Biochemist: The target is a DUF6314 domain-containing protein from Frigoribacterium, possibly a single domain of it: MDTLALLLGRWRVERRVLDHRTGDETVFAGTAVVEEARSGSAPGATYVEDGELSRGEHRSPAGRRLTYHPRPDGALDVRFADGRRFVDLDLRSGAWEAHHPCAPDSYLVETEVVSPTSFVERWTVRGPAKSYDATTTYTRTP

The starting design is a 93-residue minibinder: MEIEFKSVEEKIEALKKLGLKPELLIKVKIALSHDFEPGEKMQEIIVENVIEKQGQSEELRKAFEEFKKSEKFKKGSFSNFLSFLVKVVRKNR

Here is the predicted structure of the unmutated complex.
């Protein structure tokens, strides 16, 4: 199954962030929708997540927006909503590891397909003012 | 986009200058510090709080509804929202 076809649809999203500088744990719970979209002549998709972010007593609505841009080699370019490149992604073999080239911060993103309806994503983030790990579980919903 | 924000602190300072309540500043800071974005729901909350602090403005509400229909909103980050908000507040002064 190609990577975009796997990602299309609706997902339950659970994300846990452990901040190594503060010891704080932040939890996100929500939904994501991946839908086909065209930008001019180029096919692709949008990723939109919405949910609630919790840390201690603080709760707030939060989200994330990304775009997916298929490449001729079968991988996806993943971009921030403003068009800046983030990582590439290729799940045809069931797992992928990518780096975000963003000095002074370093992002390692590891994605693993667990089943046709579930995948896990791990971020390892290090920089002068950042040090956190995040684990996200995606479960397909109807 | 004419206004750029290079850090979480710059974004928080801009919101503080607009008069955002301290408890909302904390929530935005938590999100931005871990690479989340305050989405549409949080943006609505921010707009209403800014209206309370800057004085009631039909123009700001109307402008935000138009912003939500724009390509900048559909594609944009929190920075696009914040740039929009600063510009509209400046225009109405």
């Amino acid at each position: 199954m190609d990577t975009l076809a796997l990602l299309l649809g609706r997902w339950r999203v659970e994300r846990r962030v452990l901040d190594h500088r503060t010891g704080d744990e932040t939890v996100f719970a929500g939904t994501a929708v991946v839908e086909e979209a065209r930008s001019g002549s180029a096919p692709g998709a949008t990723y939109v997540e919405d949910g609630e972010l919790s840390r201690g007593e603080h709760r707030s609505p939060a989200g994330r927006r990304l775009t997916y841009h298929p490449r001729p080699d079968g991988a996806l370019d993943v971009r921030f909503a403003d068009g800046r490149r983030f990582v590439d992604l290729d799940l045809r073999s069931g797992a992928w590891e990518a780096h975000h080239p963003c000095a002074p911060d370093s992002y390692l993103v590891e994605t693993e397909v667990v089943s046709p309806t579930s995948f896990v994503e791990r971020w390892t983030v290090r920089g002068p003012a950042k040090s956190y790990d995040a684990t996200t579980t995606y479960t397909r919903t109807p | 986009m004419e206004i750029e924000f290079k850090s979480v602190e710059e974004k928080i300072e801009a919101l503080k200058k607009l008069g955002l309540k301290p408890e909302l500043l904390i929530k935005v800071k938590i999100a931005l510090s871990h690479d989340f974005e305050p989405g549409e729901k949080m943006q609505e909350i921010i707009v209403e709080n800014v209206i309370e602090k800057q004085g009631q403005s039909e123009e700001l509400r109307k402008a935000f509804e138009e912003f939500k229909k724009s390509e900048k909103f559909k594609k944009g980050s929190f920075s696009n929202f914040l740039s929009f908000l600063v510009k509209v507040v400046r225009k109405n002064r």

Where does it sit?

Structural biologist: Mostly on the target's strands, along His58 to Arg65 and beside Leu53, Tyr107 and Tyr132. All structures and binding changes here come from a computer model's assessment of predicted interfaces, not from measurement.

Biochemist: What does the binder variant D35H+Q54E do?

Structural biologist: Loop residue Asp35 hydrogen-bonds to target Tyr107 and Tyr132, forms a salt bridge with Lys130, and reaches Arg64 through its backbone. Binder Gln54, in helix 3, has no lasting contact. The modelled interaction gets much weaker, with no reliable placement. Histidine may be too bulky here.

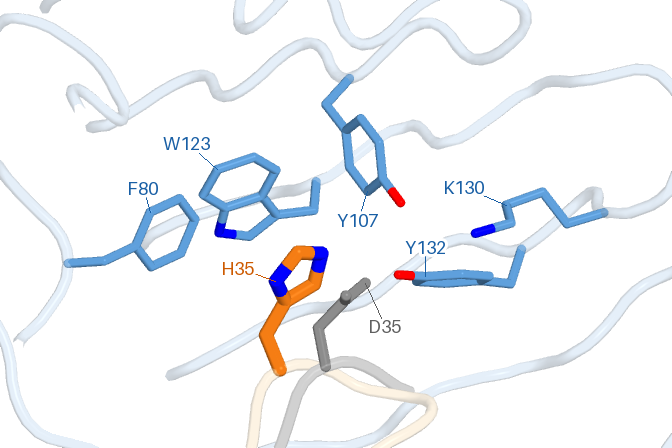
D35H near target Tyr107, Lys130 and Tyr132, with the old side chain gray, the new orange and target residues blue. Each close-up shows one of several predicted models, with close polar atoms joined by dashes; the text follows the consensus of the predictions, so the two can differ.

Biochemist: And K27D+D35L?

Structural biologist: Besides Asp35, this replaces Lys27 in helix 2, which lies against target Arg59 and Ser60 and hydrogen-bonds to Arg59's backbone. It comes out far behind in the prediction, its position uncertain. Leucine may suit the polar site poorly, and aspartate cannot donate lysine's hydrogen bond.

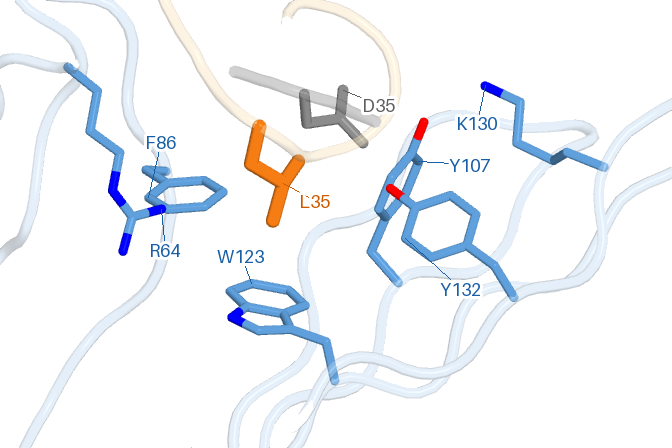
D35L beside target Tyr107, Trp123, Lys130 and Tyr132.

Biochemist: What about S33I+D35K?

Structural biologist: Asp35 changes alongside Ser33, a helix 2 residue grazing target Tyr132. The modelled interaction weakens sharply, and no clear pose emerges. Target Lys130 could repel the new lysine.

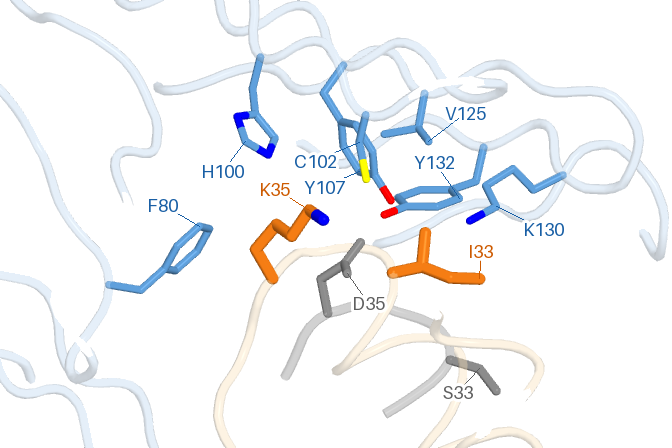
S33I+D35K with target Tyr107, Lys130 and Tyr132.

Biochemist: How does I26V+G39S fare?

Structural biologist: Ile26, in helix 2, rests on target His58, while the loop's Gly39 skims target Ala62 and Gly63. This comes out far ahead in the prediction and becomes the working design. Val26 keeps the His58 contact. Ser39 settles against Ala62 and makes a backbone-to-backbone hydrogen bond with target Pro61. That plausibly anchors the loop, though either mutation could contribute.

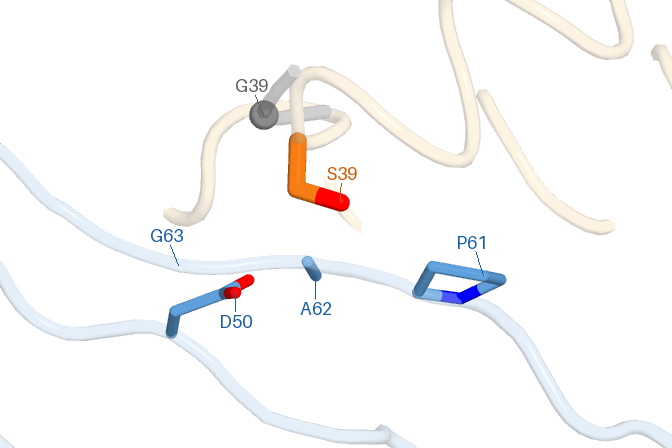
G39S beside target Pro61, Ala62 and Gly63.

Biochemist: What happens with D35G+K75R?

Structural biologist: Asp35 has its polar partners and also touches target Trp123; Lys75, in helix 5, brushes target Arg65 and Ala81. The modelled interaction gets stronger, so both mutations join the working design. Gly35 keeps only the backbone bond to target Arg64, and Arg75 stays peripheral. However, binder Ser33 and His34 gain hydrogen bonds to target Arg55. Perhaps glycine lets the loop resettle where larger replacements cannot fit.

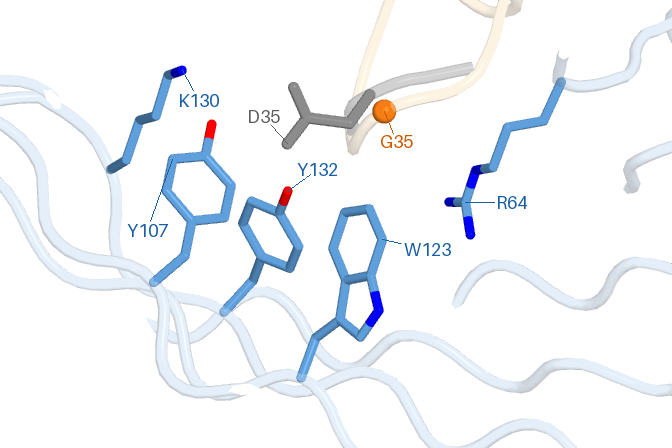
D35G with target Arg64, Tyr107, Lys130 and Tyr132.

Biochemist: And E37R+F73L?

Structural biologist: Glu37, in the loop, pairs backbones with target Gly63, and Phe73, in helix 5, grazes target Arg65. The variant falls far behind in the prediction, without a dependable pose. Arginine could make the same backbone bond, so repulsion from Arg65 is a possible cause.

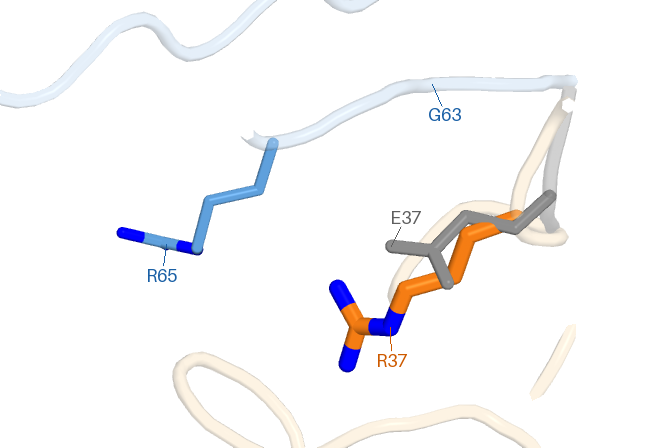
E37R near target Gly63 and Arg65.

Biochemist: What does S33N+F36A change?

Structural biologist: Ser33 hydrogen-bonds to target Arg55, and loop residue Phe36 nestles among target Arg15, Phe28, Leu53 and Ala62. The modelled interaction becomes much weaker. Asn33 loses the Arg55 bond, and Ala36 hardly reaches the target, probably leaving a hydrophobic patch unfilled.

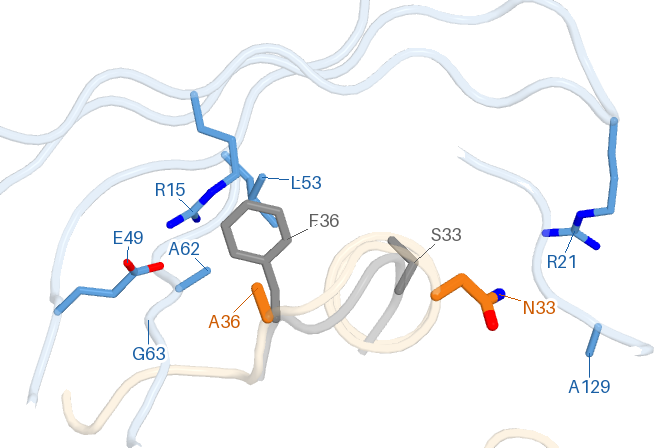
S33N+F36A with target Arg15, Leu53 and Ala62.

Biochemist: How about E37R+K74L?

Structural biologist: Both old residues hydrogen-bond through their backbones, Glu37 to target Gly63 and Lys74, in helix 5, to target Arg65. The prediction puts this far behind, with no settled placement. Arg37 is again a suspect, though it is not isolated.

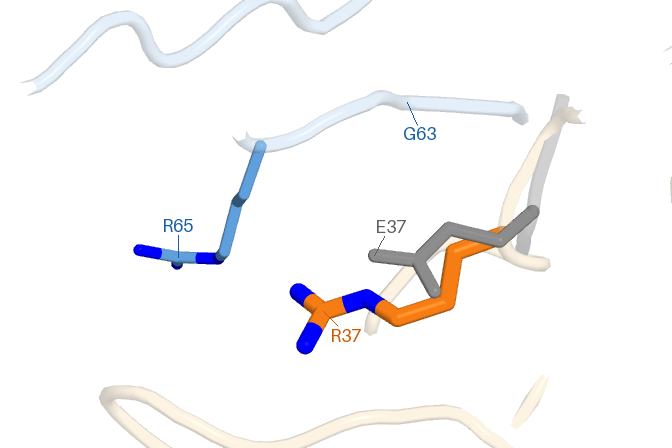
E37R beside target Gly63 and Arg65.

Biochemist: And F73I+G76Y?

Structural biologist: Phe73 and loop residue Gly76 both skim target Arg65, with Gly76 also near target Ala81. The modelled interaction is about unchanged, and the working design stays. Tyr76 lies against Arg65, while Ile73 grazes target Thr46, suggesting a tolerant edge of the interface.

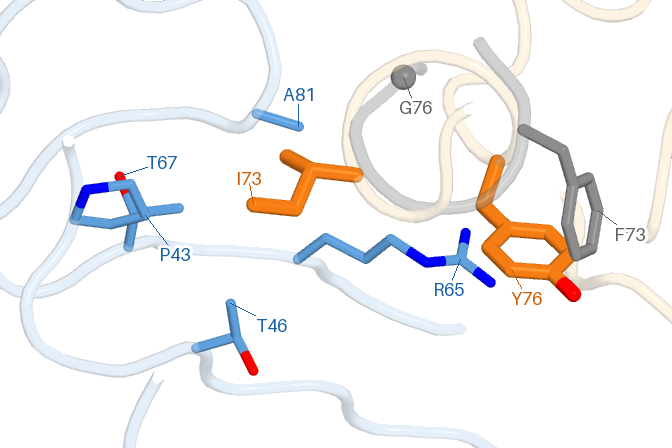
F73I+G76Y near target Thr46, Arg65 and Ala81, with the old binder laid onto the new pose.

Biochemist: What comes of S33W+R75L?

Structural biologist: Ser33 bonds to target Arg55, while Arg75 only brushes target Arg38, Ser39 and Ala81. The modelled interaction gets far weaker, and the pose is uncertain. Tryptophan may crowd the interface where serine fits.

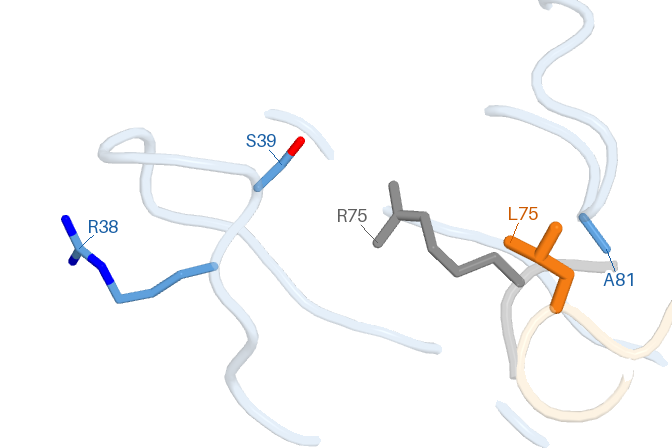
R75L near target Arg38, Ser39 and Ala81.

Biochemist: What about H34L+F36Y?

Structural biologist: His34, in helix 2, rests on target Val17 and Tyr132 and hydrogen-bonds to Asp19 and Arg55; binder Phe36 fills its hydrophobic patch. This lands far behind in the prediction. Leu34 loses those contacts and touches target Thr26, while Tyr36 gains hydrogen bonds to target Arg15 and Glu49. These apparently cannot offset losing histidine's bonds, along with those of binder Ser33 and Gly35.

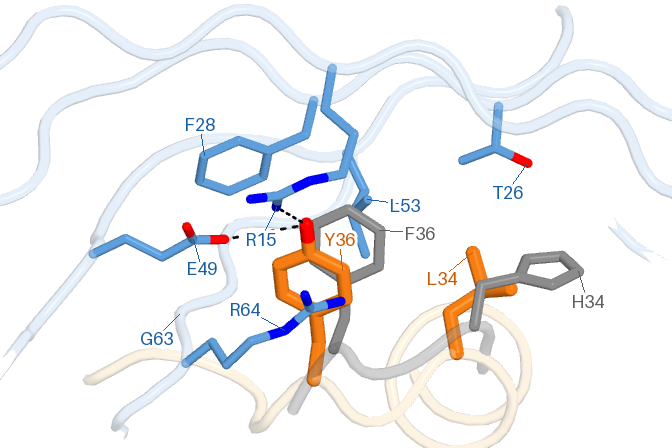
H34L+F36Y with target Arg15, Thr26, Phe28 and Glu49.

Biochemist: And L32A+F36Y?

Structural biologist: Leu32, in helix 2, has no consistent target contact, whereas Phe36 sits against target Phe28 and Leu53. The modelled interaction weakens greatly, with no trustworthy placement. Tyrosine's hydroxyl may be awkward to bury, or alanine may loosen the binder's fold.

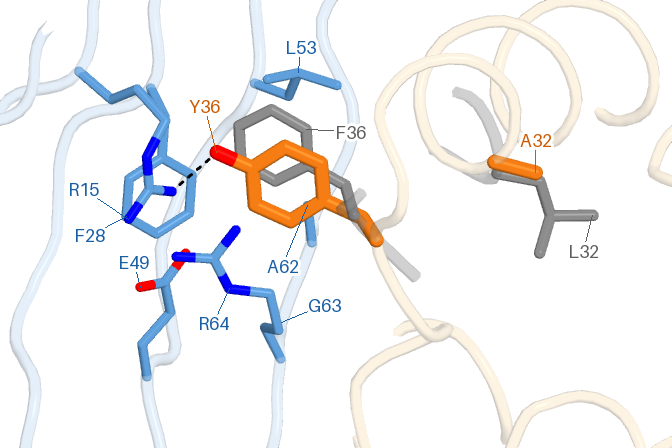
L32A+F36Y with target Arg15, Phe28 and Leu53.

Biochemist: How does K27Q+S39G do?

Structural biologist: Lys27 hydrogen-bonds with target Arg59 and Ser60, and binder Ser39 leans on target Ala62. It comes out far behind in the prediction, its pose unresolved. Both mutations may loosen the hold on the same target strand.

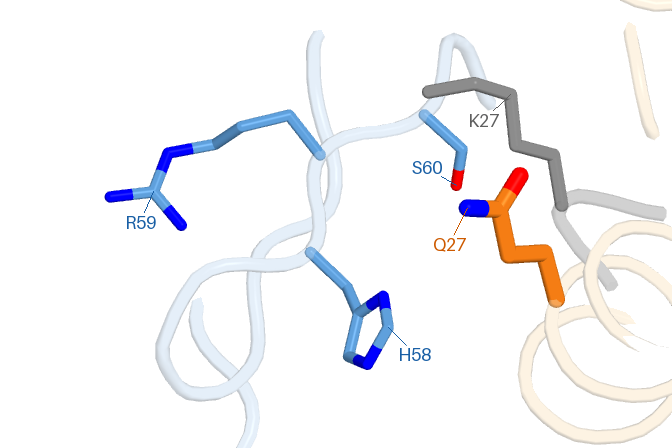
K27Q beside target His58, Arg59 and Ser60.

Biochemist: What about F36I+S39G?

Structural biologist: Both old residues touch target Ala62, and Phe36 also covers the patch around target Leu53. The modelled interaction gets much weaker, and no convincing pose appears. Glycine might make the loop too flexible, but the mutations' effects cannot be separated.

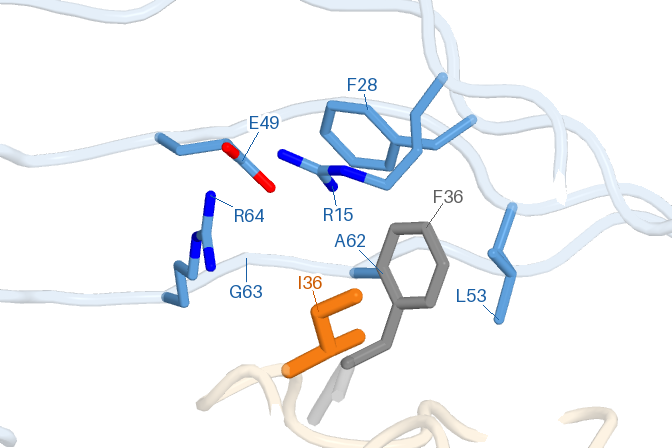
F36I among target Arg15, Phe28, Leu53 and Ala62.

Biochemist: And G35D+F36I?

Structural biologist: Gly35 offers only its backbone bond to target Arg64, and Phe36 occupies the same patch. This comes out ahead in the prediction and becomes the working design. Asp35 regains target Tyr107, Trp123, Lys130 and Tyr132, and Ile36 fits against target Leu53, Ala62 and Gly63. These contacts seem to outweigh the lost bonds to target Arg55. Isoleucine is therefore acceptable here, at least alongside binder Asp35 and Ser39.

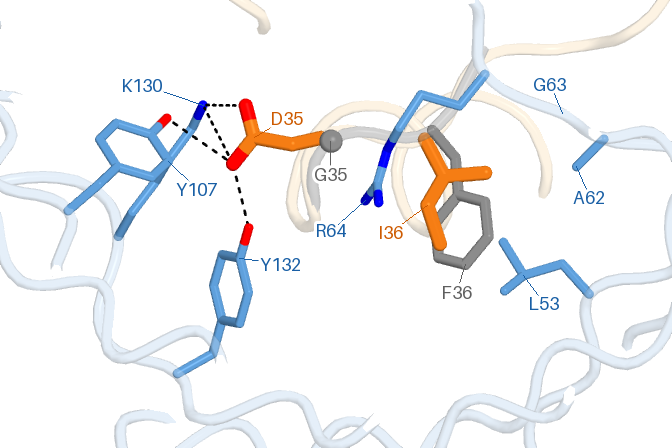
G35D+F36I with target Leu53, Ala62, Tyr107, Lys130 and Tyr132.

Biochemist: What does P38A+K74M do?

Structural biologist: Loop residue Pro38 lightly touches target Pro61 and Ala62, and Lys74's backbone bonds to target Arg65. The modelled interaction becomes far weaker. Met74 keeps that bond, but binder Ser39 loses its backbone bond to Pro61, and Ile36 leaves target Gly63. Proline may have been holding the loop in shape.

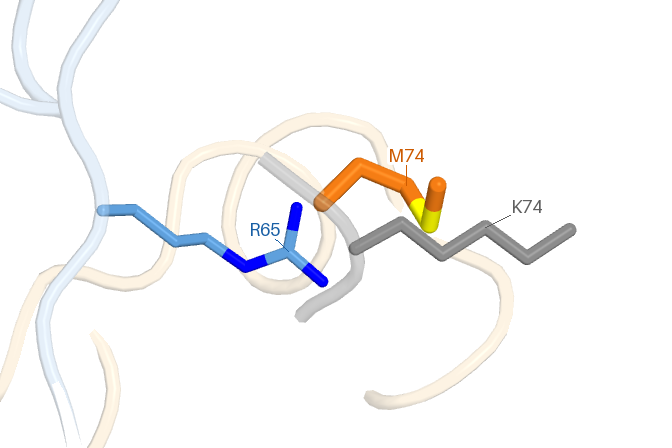
K74M beside target Arg65.

Biochemist: Which design is best overall?

Structural biologist: The one carrying I26V+F36I+G39S+K75R, far ahead of the start in the prediction and with a confidently modelled interface: MEIEFKSVEEKIEALKKLGLKPELLVKVKIALSHDIEPSEKMQEIIVENVIEKQGQSEELRKAFEEFKKSEKFKRGSFSNFLSFLVKVVRKNR

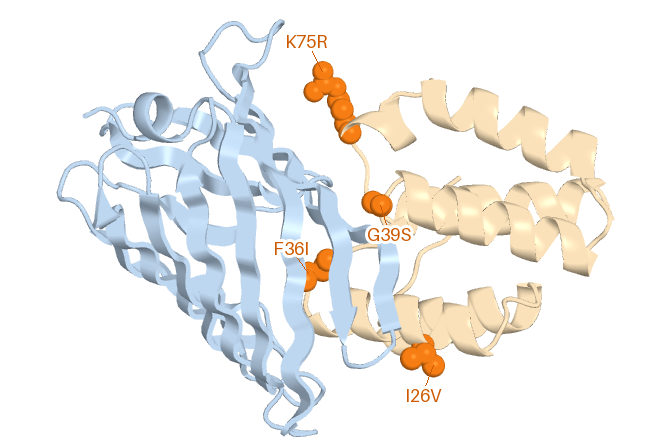
The final complex, with the target pale blue, the binder pale orange and side chains differing from the start as orange spheres.

Biochemist: So what does this target want from a binder?

Structural biologist: The predictions favor a helix and loop fitted closely to its strands. On the helix, they favor hydrophobic Val26 and Ile30 against target His58, Lys27 bonding to target Arg59's backbone, and His34 bonding to target Asp19.

In the binder's loop, position 35 suits aspartate, facing target Lys130 and the tyrosines, although glycine also serves. Position 36 needs a substantial hydrophobe, isoleucine or phenylalanine, over target Leu53. Glu37 and Ser39 pair backbones with target Gly63 and Pro61, possibly braced by binder Pro38. Further along the binder, Lys41 and Met42 cover target Pro61, and Lys74's backbone holds target Arg65.

The predictions disfavor variants with histidine, leucine or lysine at binder position 35, alanine or tyrosine at 36, arginine at 37, larger residues at 33, or replacements for Lys27, His34, Pro38 or Ser39. Because the mutations come in pairs, each individual preference remains an inference.